# Tuning a helical minibinder against DinB

The target is the damage-inducible protein DinB from Planctomycetota: MKKELVEAWRTNNKINLMLIDTITDEGMNATLSKRGGRGVAGEFAHMHNVRRMHIENRAKEHLEGLVKFATGEVPSKAQLKKALKASGKAVEALLVGALEGKPKHRGFKKGIFTTLAYFVSHEAHHRGRILLTLKVSGNTLDKNMQMAIWGWDQI

The starting binder is: NLTEEQIAEGHAALVEIEQLIVTLVELKKSASGSNAKKIQNIIDDLLEIMYKIEDMIDEAMAQ

Predicted complex (target, then binder):
């Protein structure tokens, strides 16, 4: 159970890192907003910030070193990858700690599968918005990559 | 604190807002001049509302 739990979470995080690597710099700056709302980079930053929010409330011992991105900030690929790797490890520690009944590691009331599913589903939703933003802005993700991010057995 | 029903209603509102944004993005493709600018302003207004609702739900789920 622990090995499969960790693998599922790590696969989700690898998808984010694969996307950041593949999206062009122009694509990373793409946005549906003309008023400086969240664009592609901002959606990844938001995913990280939400992870941080959960860690702060559910497993605070893993909060140290997790930067918080400001509203409207457009982080670089390097900044986003560093942040998502760090918060990815923190969420993994929350999931393992909650599974093992570790003090001050609190998942959702329905248990560890619901906790994992929530984090994965939340980020899948934001990845959908990223792909939409890329398409509308003329930065459509390569078709092979669009298929590859669904290859959960190969990631 | 938001109740489970309020969170569900917030998610339902987000779905409707996202659908409107997609519709307006498509409509803007055929618009020109001042109409395209008006549509873009509506898209921006909807995005701002969407972010506020998302933040409220995210905070509630993280408590």
């Amino acid at each position: 159970m622990k090995k499969e739990l960790v693998e599922a979470w790590r696969t989700n995080n690898k998808i984010n890192l694969m996307l950041i690597d593949t999206i062009t710099d122009e694509g990373m700056n793409a946005t549906l907003s003309k008023r400086g709302g969240r664009g592609v980079a901002g959606e990844f930053a938001h995913m990280h910030n939400v992870r941080r929010m959960h860690i702060e409330n559910r497993a605070k011992e893993h909060l140290e070193g997790l930067v918080k991105f400001a509203t409207g900030e457009v982080p670089s690929k390097a900044q986003l990858k560093k942040a998502l790797k760090a918060s990815g490890k923190a969420v993994e520690a929350l999931l393992v700690g909650a599974l093992e009944g570790k003090p001050k590691h609190r998942g959702f009331k329905k248990g560890i599968f619901t906790t994992l599913a929530y984090f994965v589903s939340h980020e899948a939703h934001h990845r959908g918005r990223i792909l939409l933003t890329l398409k509308v802005s003329g930065n459509t993700l390569d078709k092979n990559m669009q298929m590859a991010i669904w290859g959960w057995d190969q990631i | 604190n938001l109740t489970e029903e309020q969170i569900a209603e917030g998610h339902a509102a987000l779905v409707e807002i996202e659908q409107l944004i997609v519709t307006l993005v498509e409509l803007k493709k055929s618009a020109s001049g001042s109409n395209a600018k008006k549509i873009q302003n509506i898209i921006d207004d909807l995005l701002e509302i969407m972010y506020k609702i998302e933040d409220m739900i995210d905070e509630a789920m993280a408590q």

The site on the target has a loop running from Leu32 to Arg38, a helical surface bearing His46, Met53, Tyr118, His122, His125 and Arg129, and another loop carrying Arg106 and Phe108. The binder lays its second helix across this site, with some contact from its first.

All the structures and effects on binding here are computed, not measured. Each mutant is built on the running best and compared with it, and its mutations are kept only if it does better.

## 1. E54M and Q63I

With E54M and Q63I, the binder is predicted to hold the target much more loosely. Binder Glu54 forms salt bridges with target Arg38 and Arg129, whereas the uncharged methionine only rests against Arg129. At the binder's tip, Ile63 moves a backbone hydrogen bond from target Arg106 to Arg58. The lost charge pairing is the likelier cost.

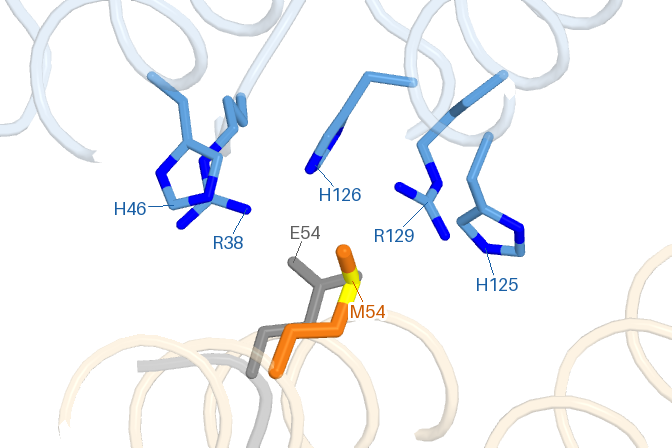
E54M near target Arg38 and Arg129, with the old side chain in gray, the new one in orange and target residues in blue. Dashes in these pictures mark polar contacts in a single prediction; only those that persist from model to model count as bonds in the text.

## 2. H11R and V25L

The predicted affinity of the H11R/V25L mutant comes out ahead. In the first helix, His11 has no steady partner, but the longer arginine hydrogen-bonds to target Tyr118. Leu25 grazes target Leu32 and Val136, where valine packed against Val136, and binder Asp44 gains a salt bridge to target Arg35. Arginine's reach may explain the gain, though neither mutation is tested alone. Both enter the running best.

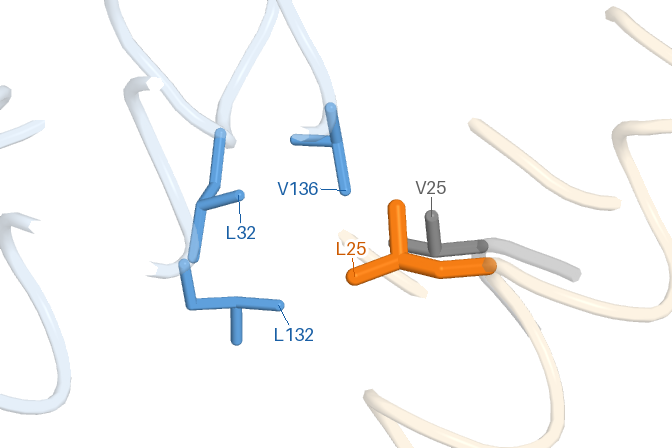
V25L beside target Leu32, Leu132 and Val136.

## 3. I17L and N41D

If you make I17L and N41D, predicted binding stays about where it is. Binder position 17 has no lasting target contact either way. Asp41 keeps asparagine's backbone hydrogen bond to target Arg35 and adds a salt bridge. That may add little because binder Asp44, Asp45 and Glu48 already pair with this arginine. Neither mutation is kept.

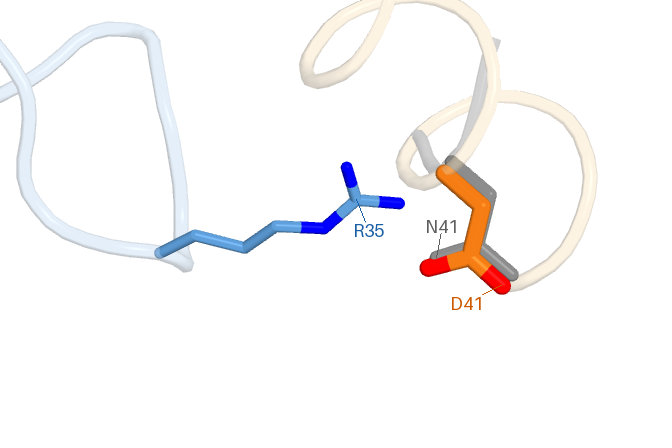
N41D next to target Arg35.

## 4. M50Q and A62K

The M50Q/A62K mutant shows sharply reduced predicted binding. Binder Met50 lies against target Arg129, which the more polar glutamine only brushes. Binder Ala62 nestles against target Met53 and His54, with a backbone hydrogen bond to Asn57. The long lysine still touches Met53 and Asn57 but loses His54 and that bond. Binder Glu18 also lets go of target His125 and Arg129, suggesting a wider disturbance.

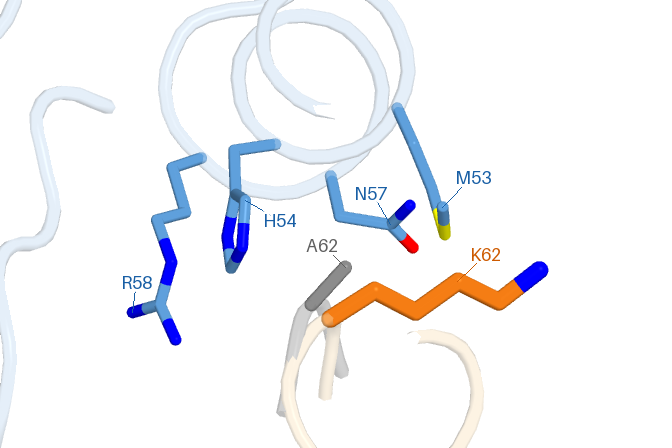
A62K among target Met53, His54, Asn57 and Arg58.

## 5. D44Q and M61L

D44Q with M61L gives a much looser predicted grip. Binder Asp44 hydrogen-bonds to target Ser33 and the Lys34 backbone and pairs with Arg35, while neutral glutamine merely leans on Ser33. Binder Met61 lies against target Phe108 and Tyr118, and the branched leucine loses Phe108. With contacts thinning at both ends of the helix, either mutation could be responsible.

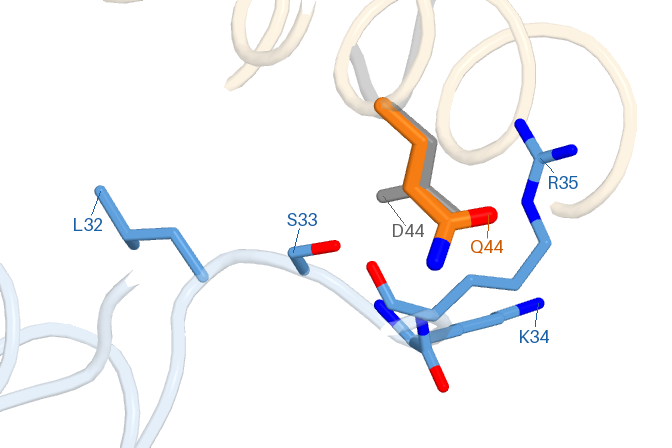
D44Q against the target loop from Leu32 to Arg35.

## 6. D58H and Q63E

Set against the running best, D58H/Q63E falls far behind in predicted affinity. Binder Asp58 hydrogen-bonds to target His46 and His122. Histidine keeps these bonds and adds one to target Tyr118, but binder Arg11 loses its own bond to that tyrosine. Glu63 gives up the backbone bond to target Arg106. The extra contacts at position 58 evidently do not rescue the pair.

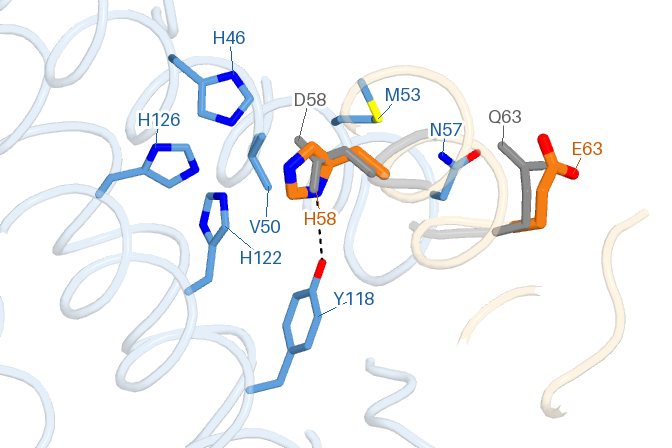
D58H and Q63E with target His46, Asn57, Tyr118 and His122.

## 7. Q40D and A62N

Make Q40D and A62N, and expected binding drops steeply. Binder Gln40 reaches the backbone of target Leu32, a hydrogen bond the shorter aspartate misses. Asn62 adds hydrogen bonds to target Met53, His54 and Asn57, yet binder Arg11, Asn41 and Glu59 all lose contacts. Accommodating a larger residue at 62 may shift the binder.

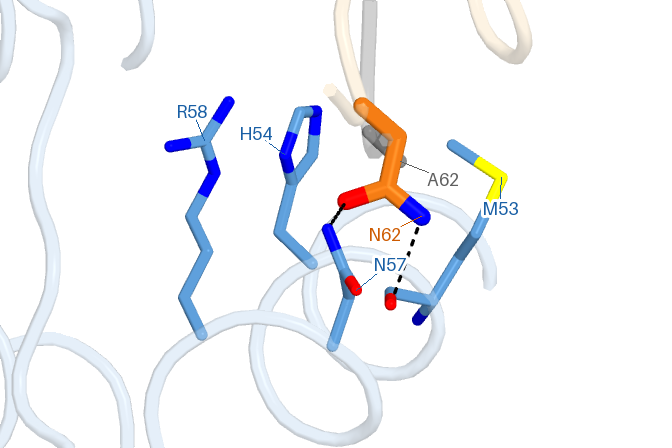
A62N beside target Met53, His54 and Asn57.

## 8. D44L and E59I

The D44L/E59I mutant shows greatly weakened binding in the prediction. Leucine's side chain cannot make Asp44's hydrogen bonds or salt bridge and only touches target Ser33. Binder Gln40 and Asn41 come away from the same loop. Ile59 sits against target Met53 just as glutamate did, so suspicion falls mainly on position 44.

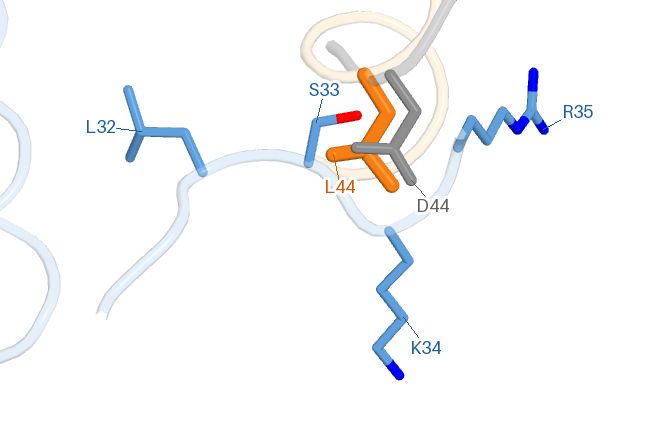
D44L facing target Ser33, Lys34 and Arg35.

## 9. D45L and Q63T

With D45L and Q63T, the modelled binder holds on far more weakly. Leu45 cannot replace aspartate's salt bridge to target Arg35, and binder Asn41 and Glu48 lose that arginine too. Thr63 preserves the backbone bond to target Arg106, which points to the unravelling around Arg35 as the probable cause.

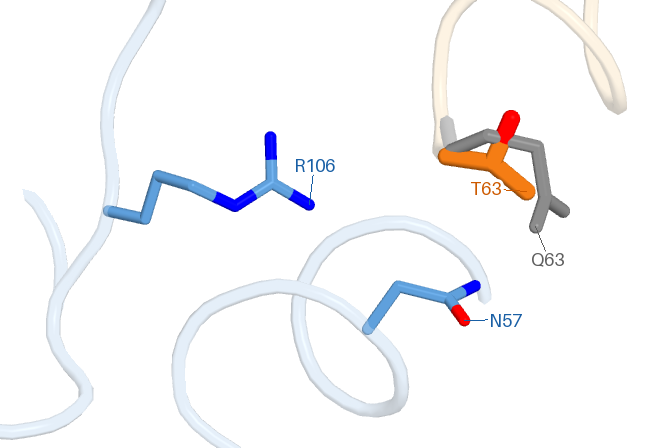
Q63T near target Asn57 and Arg106.

## 10. R11H and M50E

The computed affinity of R11H/M50E comes out far behind. Returning to histidine at binder position 11 removes the bond to target Tyr118. Glu50 swaps methionine's packing on target Arg129 for a salt bridge, but binder Glu18 and Glu54 already pair with that arginine. Another acid may crowd them, and Glu18 does lose its bond to target His125.

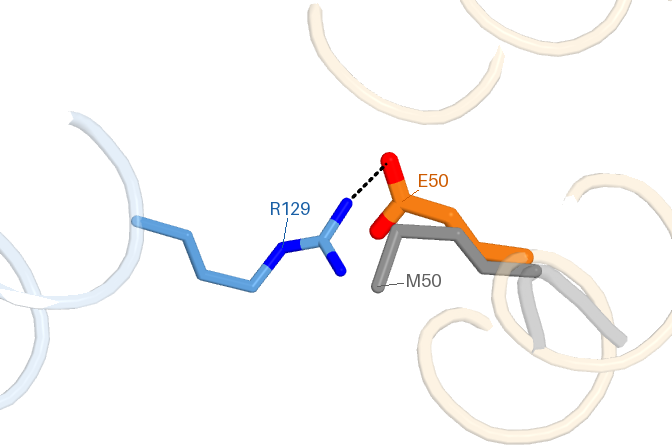
M50E beside target Arg129.

## 11. D44E and E48K

If you introduce D44E and E48K, predicted binding goes down. Glu44 reproduces aspartate's contacts with target Ser33, Lys34 and Arg35. Lys48 reverses a charge, losing the salt bridge to Arg35 and finding no new partner. The reversal is the likelier culprit, and the milder loss than in mutants 5 and 8 fits the value of an acid at 44.

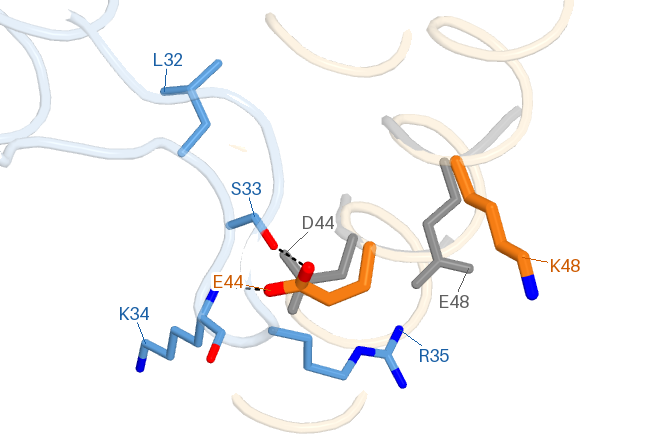
D44E and E48K by target Ser33, Lys34 and Arg35.

## 12. E18K and L47Y

The E18K/L47Y mutant shows reduced predicted binding. Binder Glu18 hydrogen-bonds to target His125 and pairs with Arg129. Lysine does neither and sets a positive charge beside that arginine, which should repel it. Tyr47 covers target Leu32 and Ser33 as leucine did, although binder Gln40 loses its bond to Leu32, so the larger ring may also carry a cost.

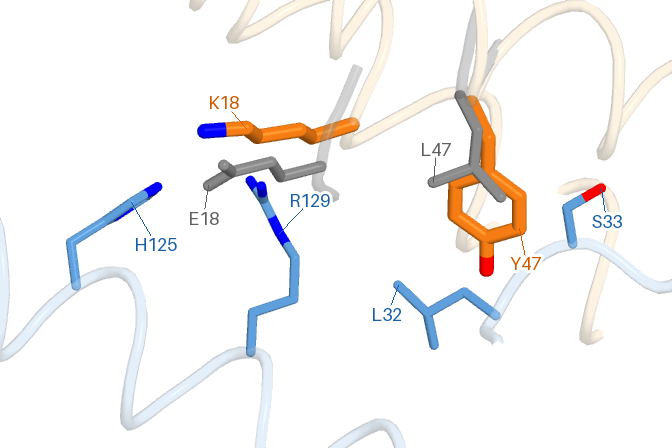
L47Y and E18K with target Leu32, Ser33, His125 and Arg129.

## 13. E48Q and A62K

E48Q with A62K is predicted to bind much more loosely. Gln48 has glutamate's shape without its charge, and the salt bridge to target Arg35 disappears. Lys62 again loses target His54, and its backbone now bonds to Arg58 in place of Asn57. Every mutant that enlarges binder Ala62 has fared badly, hinting at limited room, though each carries a second mutation.

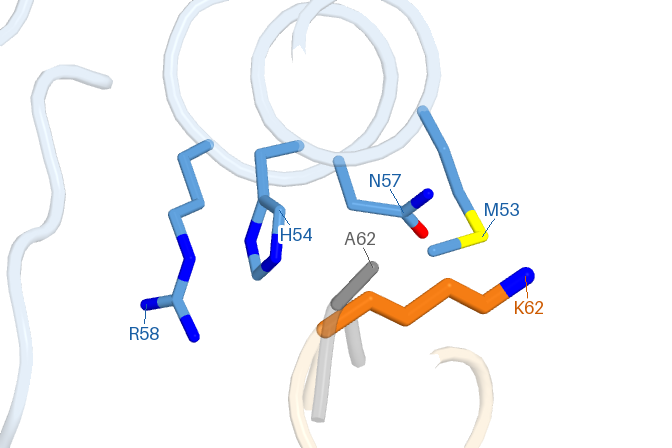
A62K with target Met53, His54, Asn57 and Arg58.

## 14. N41E and E54Y

In predicted affinity, N41E/E54Y trails the running best by a wide margin. Glu41 keeps the backbone bond to target Arg35. Tyr54 lies against target Arg129 but forfeits the salt bridges to it and Arg38, while binder Arg11 and Glu18 lose their partners. As with methionine, packing seems a poor substitute for charge here.

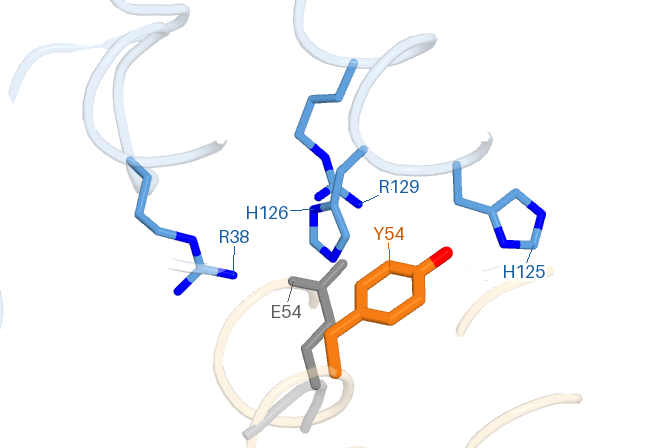
E54Y among target Arg38, His125, His126 and Arg129.

## 15. D44H and Q63M

Put in D44H and Q63M, and computed binding falls a long way. His44 still hydrogen-bonds to target Ser33 but loses the Lys34 backbone bond and the Arg35 salt bridge. Binder Asn41 and Glu48 release Arg35 as well. Met63 retains the backbone bond to target Arg106, so the missing acid again looks responsible.

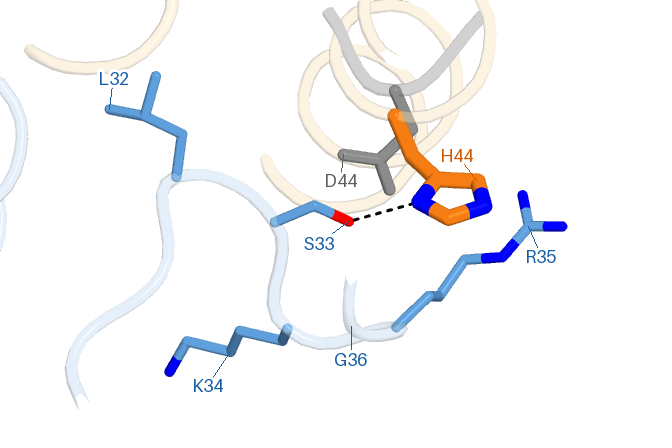
D44H along the target loop from Leu32 to Gly36.

## 16. E18D and E54D

The E18D/E54D mutant shows a large fall in predicted binding. Both mutations keep the charge and shorten the side chain by one carbon. Asp54 still pairs with target Arg38 and Arg129, but Asp18 no longer reaches target His125 or Arg129. Binder position 18 appears to need length as well as charge.

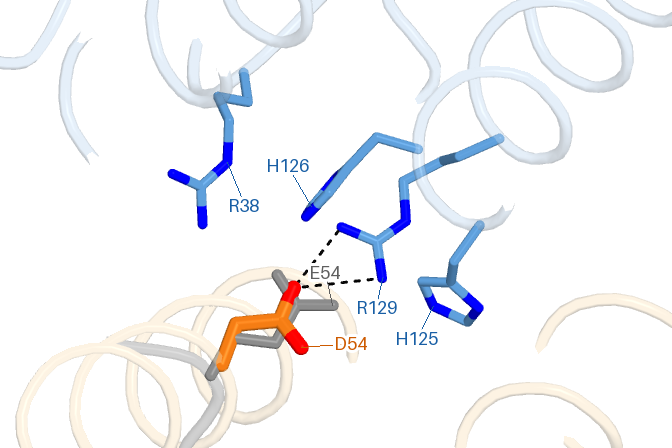
E54D near target Arg38 and Arg129.

## 17. E54N and M61I

With E54N and M61I, a much weaker hold is predicted. Neutral Asn54 loses the salt bridges and only skims target Arg129. Ile61 keeps methionine's contacts with target Arg58, Phe108 and Tyr118. Binder Arg11, Glu48 and Tyr51 also shed contacts, but the lost charge at 54 is the simplest explanation.

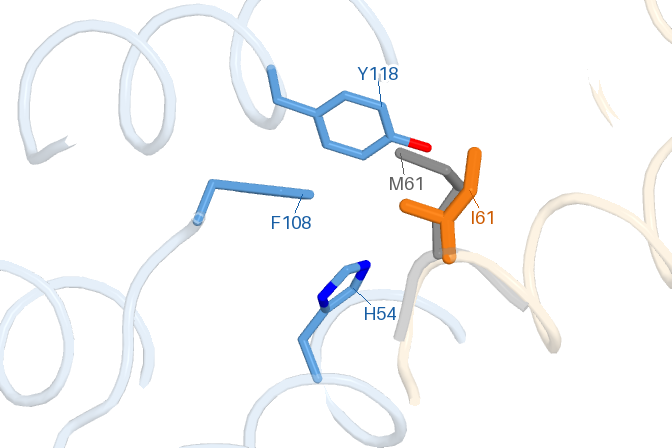
M61I beside target His54, Phe108 and Tyr118.

## 18. V15A and Y51D

The predicted affinity of V15A/Y51D comes out ahead of the running best. Binder position 15 has no steady target contact before or after. Tyr51 lies against target Gly37 and Arg38, hydrogen-bonding to the Arg38 backbone, while the smaller aspartate bonds to the Gly37 backbone instead. Binder Leu47 now settles against target Gly36 and Gly37, and binder Glu48 against Arg35, although binder Gln40 and Asp44 give up some loop contacts. A small acid may let this positively charged loop sit closer, but V15A could contribute too. Both mutations are kept.

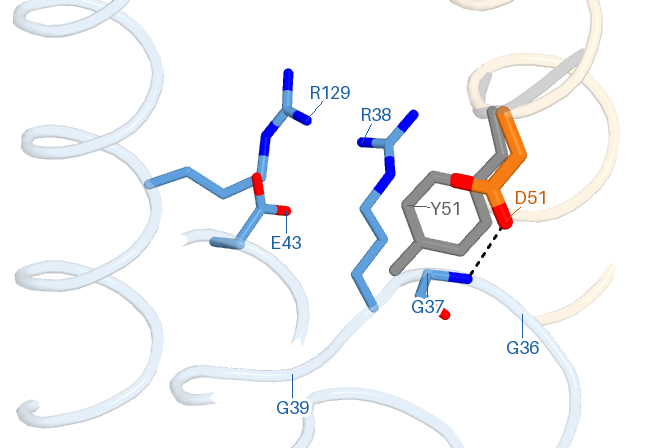
Y51D beside target Gly36, Gly37 and Arg38.

## What this target wants

The best design overall carries H11R, V15A, V25L and Y51D: NLTEEQIAEGRAALAEIEQLIVTLLELKKSASGSNAKKIQNIIDDLLEIMDKIEDMIDEAMAQ

It is predicted to bind far better than the starting binder, and its modelled interface is a confident one.

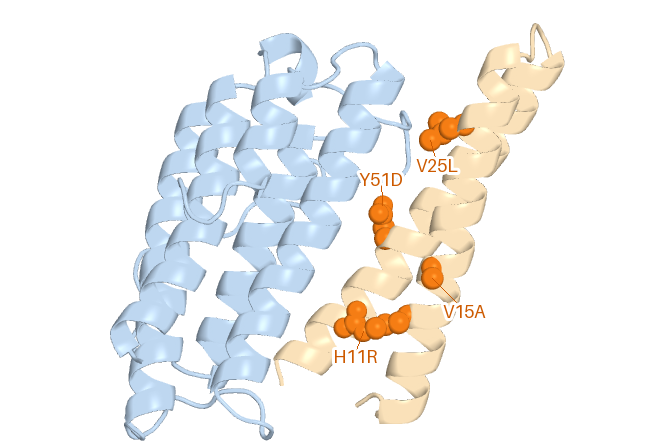
The final complex, with the target in pale blue, the binder in pale orange and the changed side chains as orange spheres.

Since the mutations came in pairs, preferences at single positions are inferences. Above all, the predictions favor acids facing the target's arginines: binder Asp44, Asp45 and Glu48 around target Arg35, binder Glu54 and Asp55 at target Arg38, and binder Glu18 and Glu54 at target Arg129. Position 18 seems to need glutamate's reach.

They also favor polar side chains sized to their partners: binder Arg11 reaching target Tyr118, binder Gln40 and Asp51 meeting the target loop's backbone, and binder Asp58 between target His46 and His122. Nonpolar residues complete the fit, with binder Leu25 and Leu47 on target Leu32, binder Met50 along target Arg129, binder Met61 on target Phe108 and Tyr118, and a small Ala62 against target Met53 and His54.

The predictions argue against neutralizing or reversing the arginine-facing acids, enlarging binder Ala62, or making binder position 50 polar. Adding another acid to an arginine that is already well paired brings no predicted gain in these mutants.